# Side-chain replacements in a minibinder against a bacterial GNAT protein

Our target was a bacterial acetyltransferase (GNAT) domain-containing protein.

Target sequence: MPTLHFEQIQALKLPLIKRFYKQHYPAAKPKSDELIIAAYQQEQIKAVVRFRTIAGSRLLTGMAVASTNRGQGIGYQLLIYCKEHIMKHMDYCFAYPHLTSFYGKGNFRILSLEQLPAELQLLLQRYQANGKDLIPMQYIEGLY

Starting binder sequence: NDDDDGYGMTKADDRALELADLTMAQRKFANDIESGTLTDAKLALHAEIIRVAILLVLGLKAN

A model of the two together, with the target as the first chain:
């Protein structure tokens, strides 16, 4: 597999990230104030993930791999890069049930609703009311 | 409503954000011209970013 490299995306490049999402995950709406990490292969963006600040916490969101490159471990490598270089205390994600084991490899562990900060509880409840079967998880620092 | 999947945003809100992205891209290009730091690679990158930003503002495919 050609070598992956990772970049924290500067706001200048946001149009390229928007193009990536329109092609590969159209529901995602990246914003300029989010921390955006991209994985490149052969000078092309192959995966993106974002960390959105919500009050005193961050929500990992918008994990997407190029549709033609899925099943090659690119998402896993991006998750591990983020674990080693980006993730910190008060990082959360909302995972579909079939993805909780994937995020577990990034040291996320399942939470109950009442363990979430209040602003994230409200957001999760809103997604669930809209029919999204999402499970809250928290990054546990120092877990291997 | 600022849902992560785009619910609650209007087309006018999207266009304003796309215009802000285009404005930033144009400003960064001008700064690199003024500083004399453009290589062929940097020029190609600026051209691609500006092209994509324009197409997004117009609601056109940016392939």
């Amino acid at each position: 597999m050609p070598t992956l490299h990772f970049e924290q995306i500067q706001a200048l490049k946001l149009p390229l990230i928007k193009r990536f999402y329109k092609q590969h995950y159209p529901a995602a709406k990246p914003k300029s104030d989010e921390l955006i990490i991209a994985a490149y292969q052969q000078e092309q963006i192959k995966a993106v993930v974002r960390f959105r600040t919500i009050a005193g916490s961050r929500l990992l969101t918008g994990m997407a791999v190029a549709s033609t490159n899925r099943g090659q471990g690119i998402g896993y490598q991006l998750l591990i890069y983020c674990k080693e270089h980006i993730m910190k205390h008060m990082d959360y994600c909302f995972a579909y049930p079939h993805l909780t084991s994937f995020y577990g490899k990034g040291n996320f562990r399942i939470l109950s609703l009442e363990q979430l900060p209040a602003e994230l509880q409200l957001l999760l409840q809103r997604y669930q009311a809209n029919g999204k079967d999402l499970i809250p998880m928290q990054y546990i620092e120092g877990l291997y | 409503n600022d849902d992560d999947d785009g619910y609650g945003m209007t087309k006018a809100d999207d266009r304003a954000l796309e215009l802000a992205d285009l404005t930033m891209a144009q400003r960064k290009f001008a700064n690199d011209i003024e500083s004399g730091t453009l290589t062929d690679a940097k020029l190609a990158l600026h051209a691609e970013i500006i092209r994509v930003a324009i197409l997004l503002v117009l609601g056109l495919k940016a392939n």

Nothing here was measured; the structures and the effects on binding were all predicted by computer.

## 1. N63Q

The first mutant, N63Q, lengthened the last residue of the binder's C-terminal loop, where Asn63 only grazed the target's Arg19 and Gln23. Of the two, the starting design and the mutant, the better predicted binder was the start, so it remained the running best.

The mutant could not be placed reliably on the target. The replacement kept the amide and the old contacts were faint, so they offered little explanation for the loss.

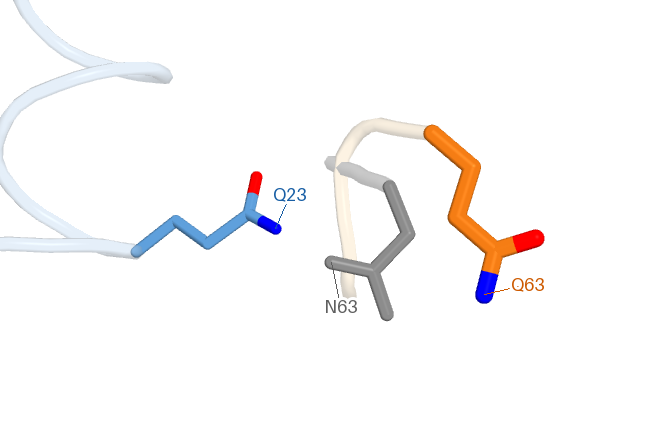
N63Q beside target Gln23, with the old side chain in gray, the new one in orange and the target in blue. Each close-up shows one of several predicted models, with close polar atoms joined by dashes; a bond that most other predictions lack is treated as absent in the text.

## 2. A62L

Next door in that loop, the binder's Ala62 rested against target Arg19 and hydrogen-bonded to it through the backbone. With A62L, the predicted binding outlook was neutral, and the running best stood.

Leu62 lay against the target's Arg19 and Lys22, while the backbone hydrogen bond passed to binder Asn63. The extra bulk seemed to be tolerated without bringing a net gain.

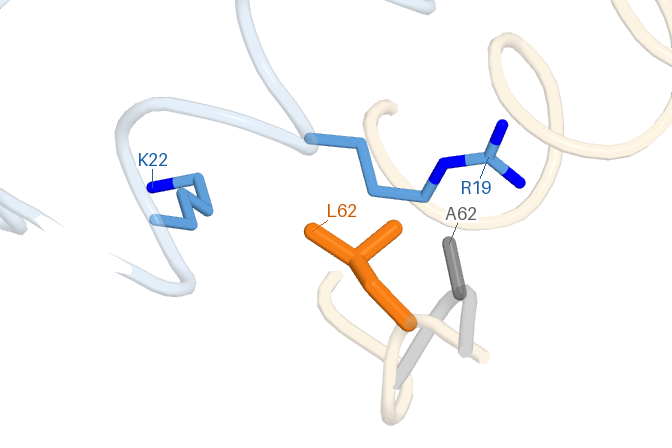
A62L, shown with the target's Arg19 and Lys22.

## 3. A53Y

A53Y took us into the binder's second helix, where Ala53 sat against target Pro15. Adding this replacement was expected to make binding far weaker, and it was dropped.

No dependable bound structure emerged. The likely reason was space: where a methyl group already met the proline, a tyrosine ring would struggle to fit without pushing the helix away.

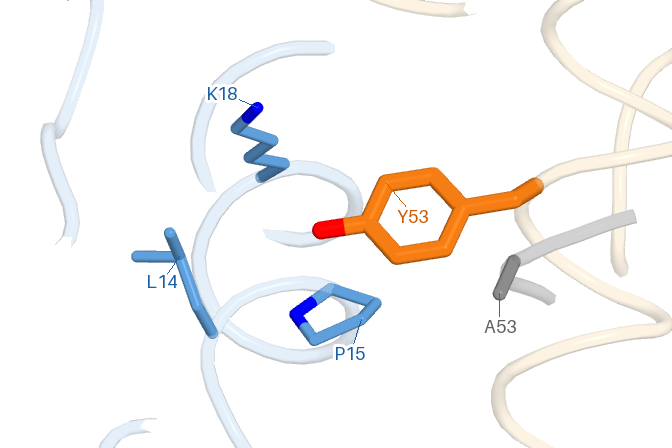
A53Y, with target Leu14, Pro15 and Lys18.

## 4. E18N

On the binder's first helix, Glu18 formed a salt bridge with target Lys18, and E18N put a shorter, neutral amide in its place. Carrying E18N, the design was predicted to bind more strongly, and it became the running best.

Asn18 made a hydrogen bond to the same lysine. Why might that beat a salt bridge? Exposed charge pairs often yield little once the cost of shedding water is paid, and binder Asp21 already paired with this lysine. A neutral partner may have been enough.

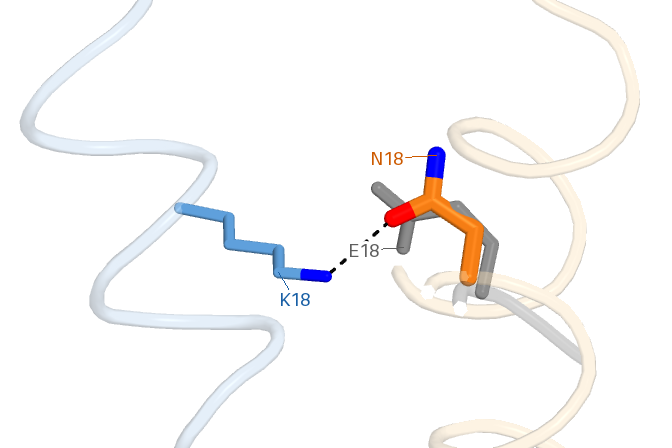
The binder's E18N replacement beside the target's Lys18.

## 5. L56V

Back on the second helix, L56V shortened a leucine that nestled against the target's Pro15, Lys18 and Lys22. Between the running best and this mutant, the prediction favored the running best by a wide margin.

The mutant's position on the target was uncertain. Valine probably lacked the reach to fill the same space, and its branching close to the backbone may also have suited the helix less well.

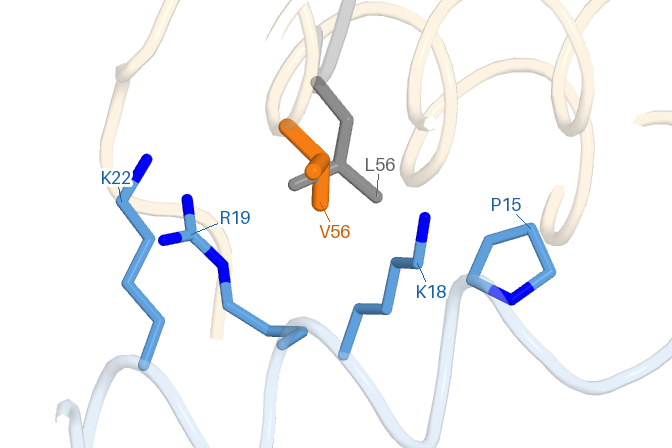
L56V among target Pro15, Lys18, Arg19 and Lys22.

## 6. A62G

A62G removed the methyl group from binder Ala62, the loop residue that both touched target Arg19 and made a backbone hydrogen bond to it. The computed outlook for binding was negative, so alanine stayed.

Gly62 hardly met the arginine at all. Plausibly, the replacement took away a small packing surface and loosened the backbone that had held the hydrogen bond in place.

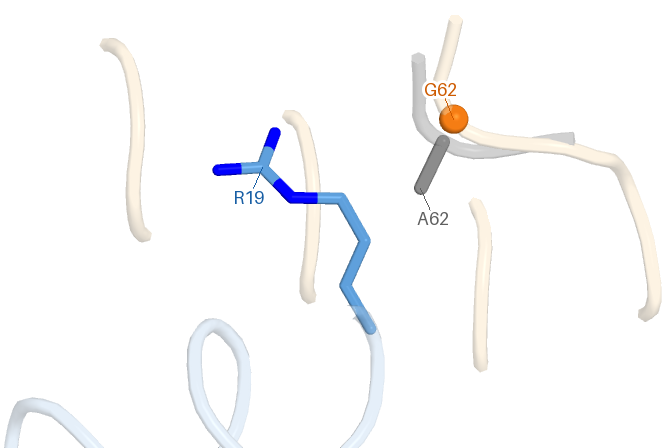
A62G next to target Arg19.

## 7. D14M

In the binder's first helix, Asp14 made a salt bridge with target Lys29, and D14M exchanged the acid for a nonpolar side chain. This replacement was predicted to weaken binding greatly, and it was not kept.

There was no trustworthy complex to inspect. Methionine could not have paired with the lysine's charge, however, which suggested that the salt bridge mattered.

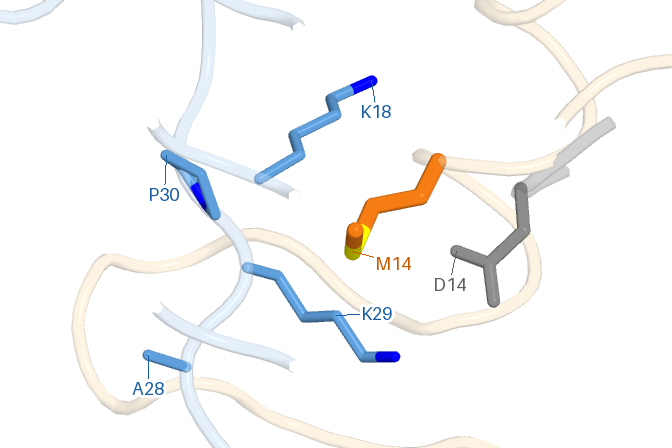
The D14M mutant laid onto the earlier design's pose, with target Lys18, Ala28, Lys29 and Pro30.

## 8. A62P

A62P brought us back to binder Ala62, with its packing and backbone hydrogen bond to target Arg19. With proline there, the mutant was modelled as a stronger binder than the running best, and A62P was carried forward alongside E18N.

Pro62 lost the hydrogen bond but pressed against the target's Arg19 and Lys22, and binder Glu48 gained contact with target Leu16. Recall that leucine had reached the same arginine and lysine to no advantage, while flexible glycine had fared worse. One reading that fitted all three was that proline helped by stiffening the loop in a useful shape.

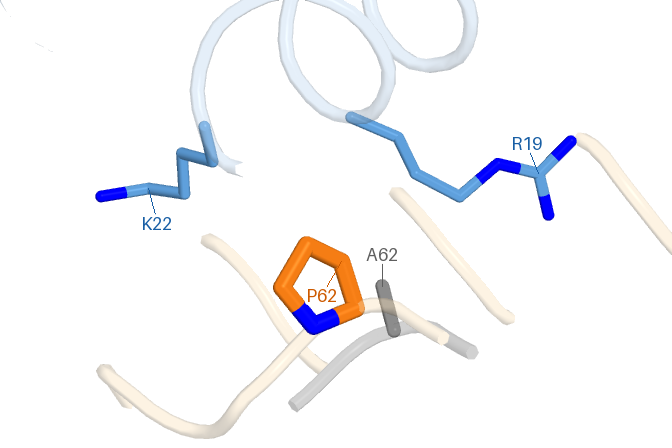
A62P, shown with target Arg19 and Lys22.

## 9. N18K

N18K placed a positive charge on the first helix, where the binder's Asn18 had been hydrogen-bonded to the target's Lys18. Of the two designs, the running best was by far the better predicted binder, and it kept its place.

The mutant found no convincing binding arrangement. Repulsion between the new lysine and the target's lysines was the likely cause, since both an acid and a neutral amide had been accommodated here.

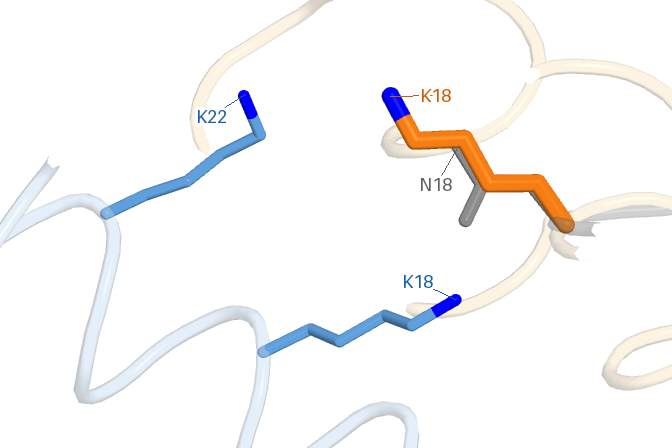
The N18K mutant superimposed on the earlier design's pose, with the target's Lys18 and Lys22.

## 10. N1I

At the tip of the binder's N-terminal loop, Asn1 merely brushed target Tyr25. For N1I, the predicted binding outlook was positive, and this mutant became the running best.

Ile1 made only glancing contact with the target's Tyr25 and Tyr96. A nonpolar side chain may have suited those aromatic neighbors, but such faint contacts did not really explain the gain.

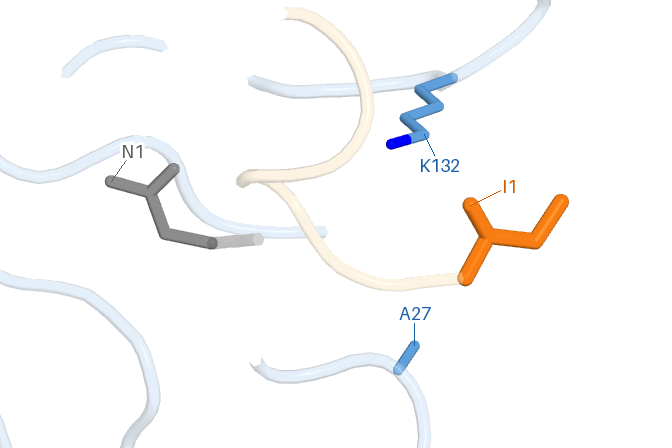
N1I, with the old binder laid onto the new pose and target Ala27 and Lys132 drawn.

## 11. E48F

E48F put an aromatic ring on the second helix, where binder Glu48 leaned on target Leu16 and formed a salt bridge with target Arg19. Adding it was expected to make binding much weaker, so the glutamate was retained.

The modelled complex was too uncertain to show new contacts. Phenylalanine could in principle pack against a leucine, but it gave up the charge pairing and may also have been too bulky.

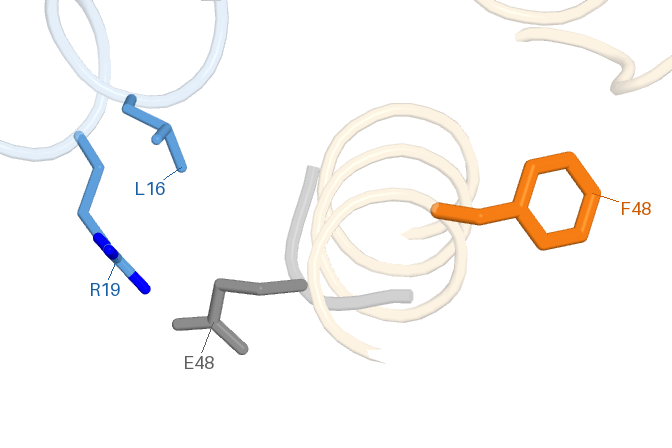
The E48F mutant overlaid on the earlier design's pose, with target Leu16 and Arg19.

## 12. L17F

L17F enlarged a leucine on the binder's first helix that scarcely reached target Lys18. Carrying it, the design was predicted to bind about as well as the running best, and it was not adopted.

Phe17 settled against target Lys31. Contacts also appeared along the binder's N-terminal loop: Ile1 met target Met63, Asp5 met target Arg52, and Asp4 formed a salt bridge with target Lys132. A busier interface, then, did not guarantee better predicted binding.

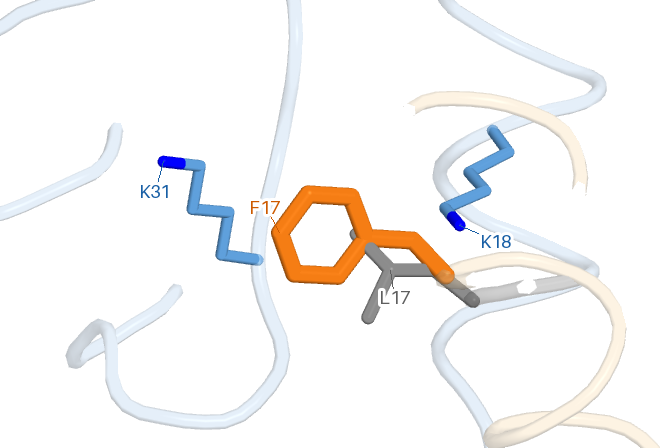
L17F, with the target's Lys18 and Lys31.

## 13. D3N

D3N neutralized Asp3, a binder loop residue in only marginal contact with the target's Thr61, Tyr127 and Lys132. Neither the mutant nor the running best stood out as the better predicted binder, so Asp3 stayed.

Asn3 just skimmed the target's Ala27, Tyr127 and Lys132. In this design, the position was apparently too loosely engaged for its charge to matter much.

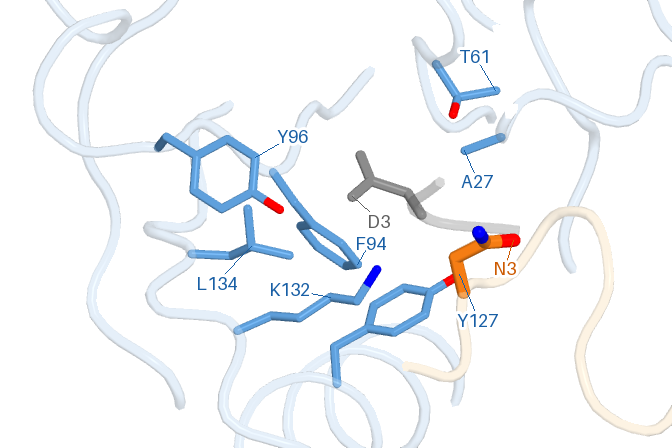
D3N, with target residues including Ala27, Thr61, Tyr127 and Lys132.

## 14. L56M

L56M put a longer, unbranched side chain where binder Leu56, on the second helix, fitted against the target's Pro15, Lys18 and Lys22. The computed binding outlook was strongly negative, and the running best was unchanged.

Met56 touched the target's Lys18, Arg19 and Lys22 but lost Pro15. Taken with the valine mutant, this suggested that being hydrophobic was not enough, and that the site favored leucine's particular length and shape.

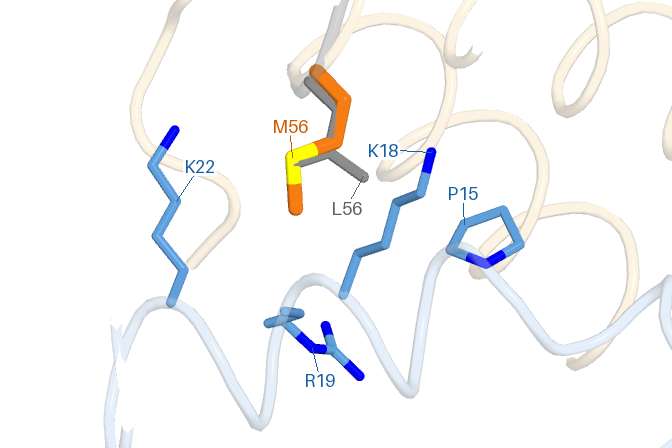
L56M, shown with target Pro15, Lys18, Arg19 and Lys22.

## 15. D14E

D14E added a methylene to binder Asp14, the first-helix acid paired with target Lys29. This replacement was predicted to make binding tighter, and it joined the running best.

Glu14 kept the salt bridge to Lys29 and formed another with target Lys22. Set beside the methionine result, this suggested that the position needed negative charge, and that extra reach let the charge serve both lysines.

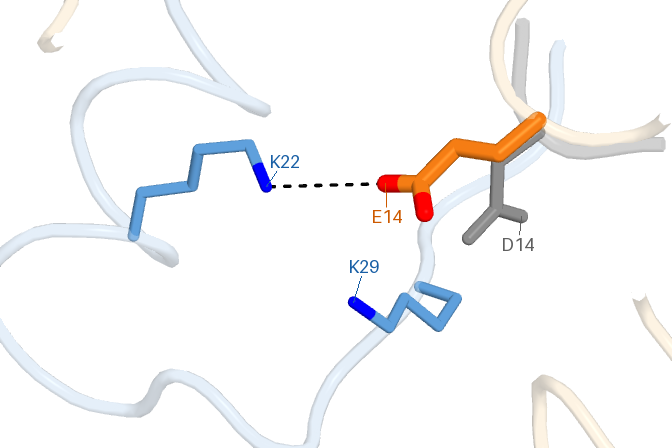
D14E, with the target's Lys22 and Lys29.

## 16. M24Y

Farther along the binder's first helix, M24Y replaced a methionine that lay against target Ala11. Carrying M24Y, the design was expected to bind more strongly than the running best, and the replacement was kept.

Tyr24 covered both Ala11 and Leu12 of the target. Its broad ring probably extended the nonpolar contact around Leu12, which the binder's Lys28 and Ile49 also touched.

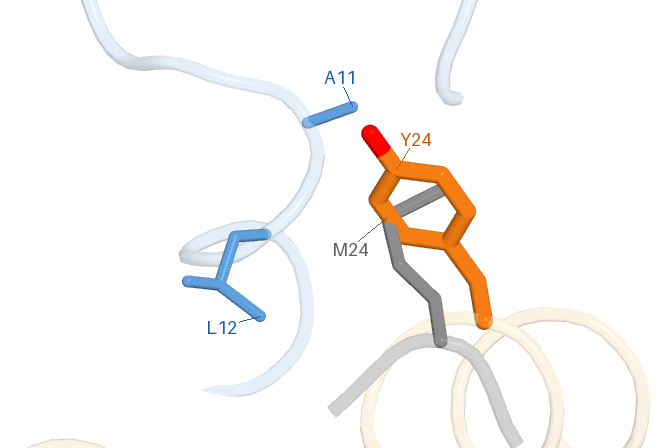
M24Y beside target Ala11 and Leu12.

## The overall best and what the predictions favored

That mutant was the overall best. It carried N1I, D14E, E18N, M24Y and A62P, its interface was modelled with confidence, and it was predicted to bind far better than the start.

Final binder sequence: IDDDDGYGMTKADERALNLADLTYAQRKFANDIESGTLTDAKLALHAEIIRVAILLVLGLKPN

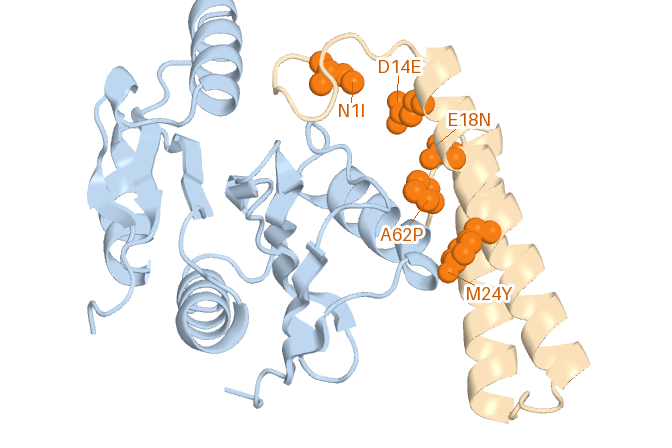
The whole final complex, with the target in pale blue, the binder in pale orange and the side chains that differ from the start as orange spheres.

So what did this target want? First, the predictions favored a close nonpolar fit to the target's Leu12, Pro15 and Leu16, supplied by the binder's Ile49, Val52, Ala53 and Leu56. Among the side chains tried, small alanine suited position 53, leucine suited 56, and a tyrosine at 24 did well over the target's Ala11 and Leu12.

Second, they favored acidic or polar partners for the target's positive charges: binder Glu14 for target Lys22 and Lys29, binder Glu48 for target Arg19, and the binder's neutral Asn18, alongside Asp21, for target Lys18. In the binder's loops, proline at 62 and, for less clear reasons, isoleucine at 1 were preferred. The binder's Asp3, Asp4 and Asp5 ended up paired with the target's Lys132, Arg126 and Arg50, though no mutant established the worth of those salt bridges.

Finally, the predictions argued against a bulky ring at binder position 53, valine or methionine at 56, glycine at 62, a positive charge at 18, and nonpolar replacements for the acids at 14 and 48.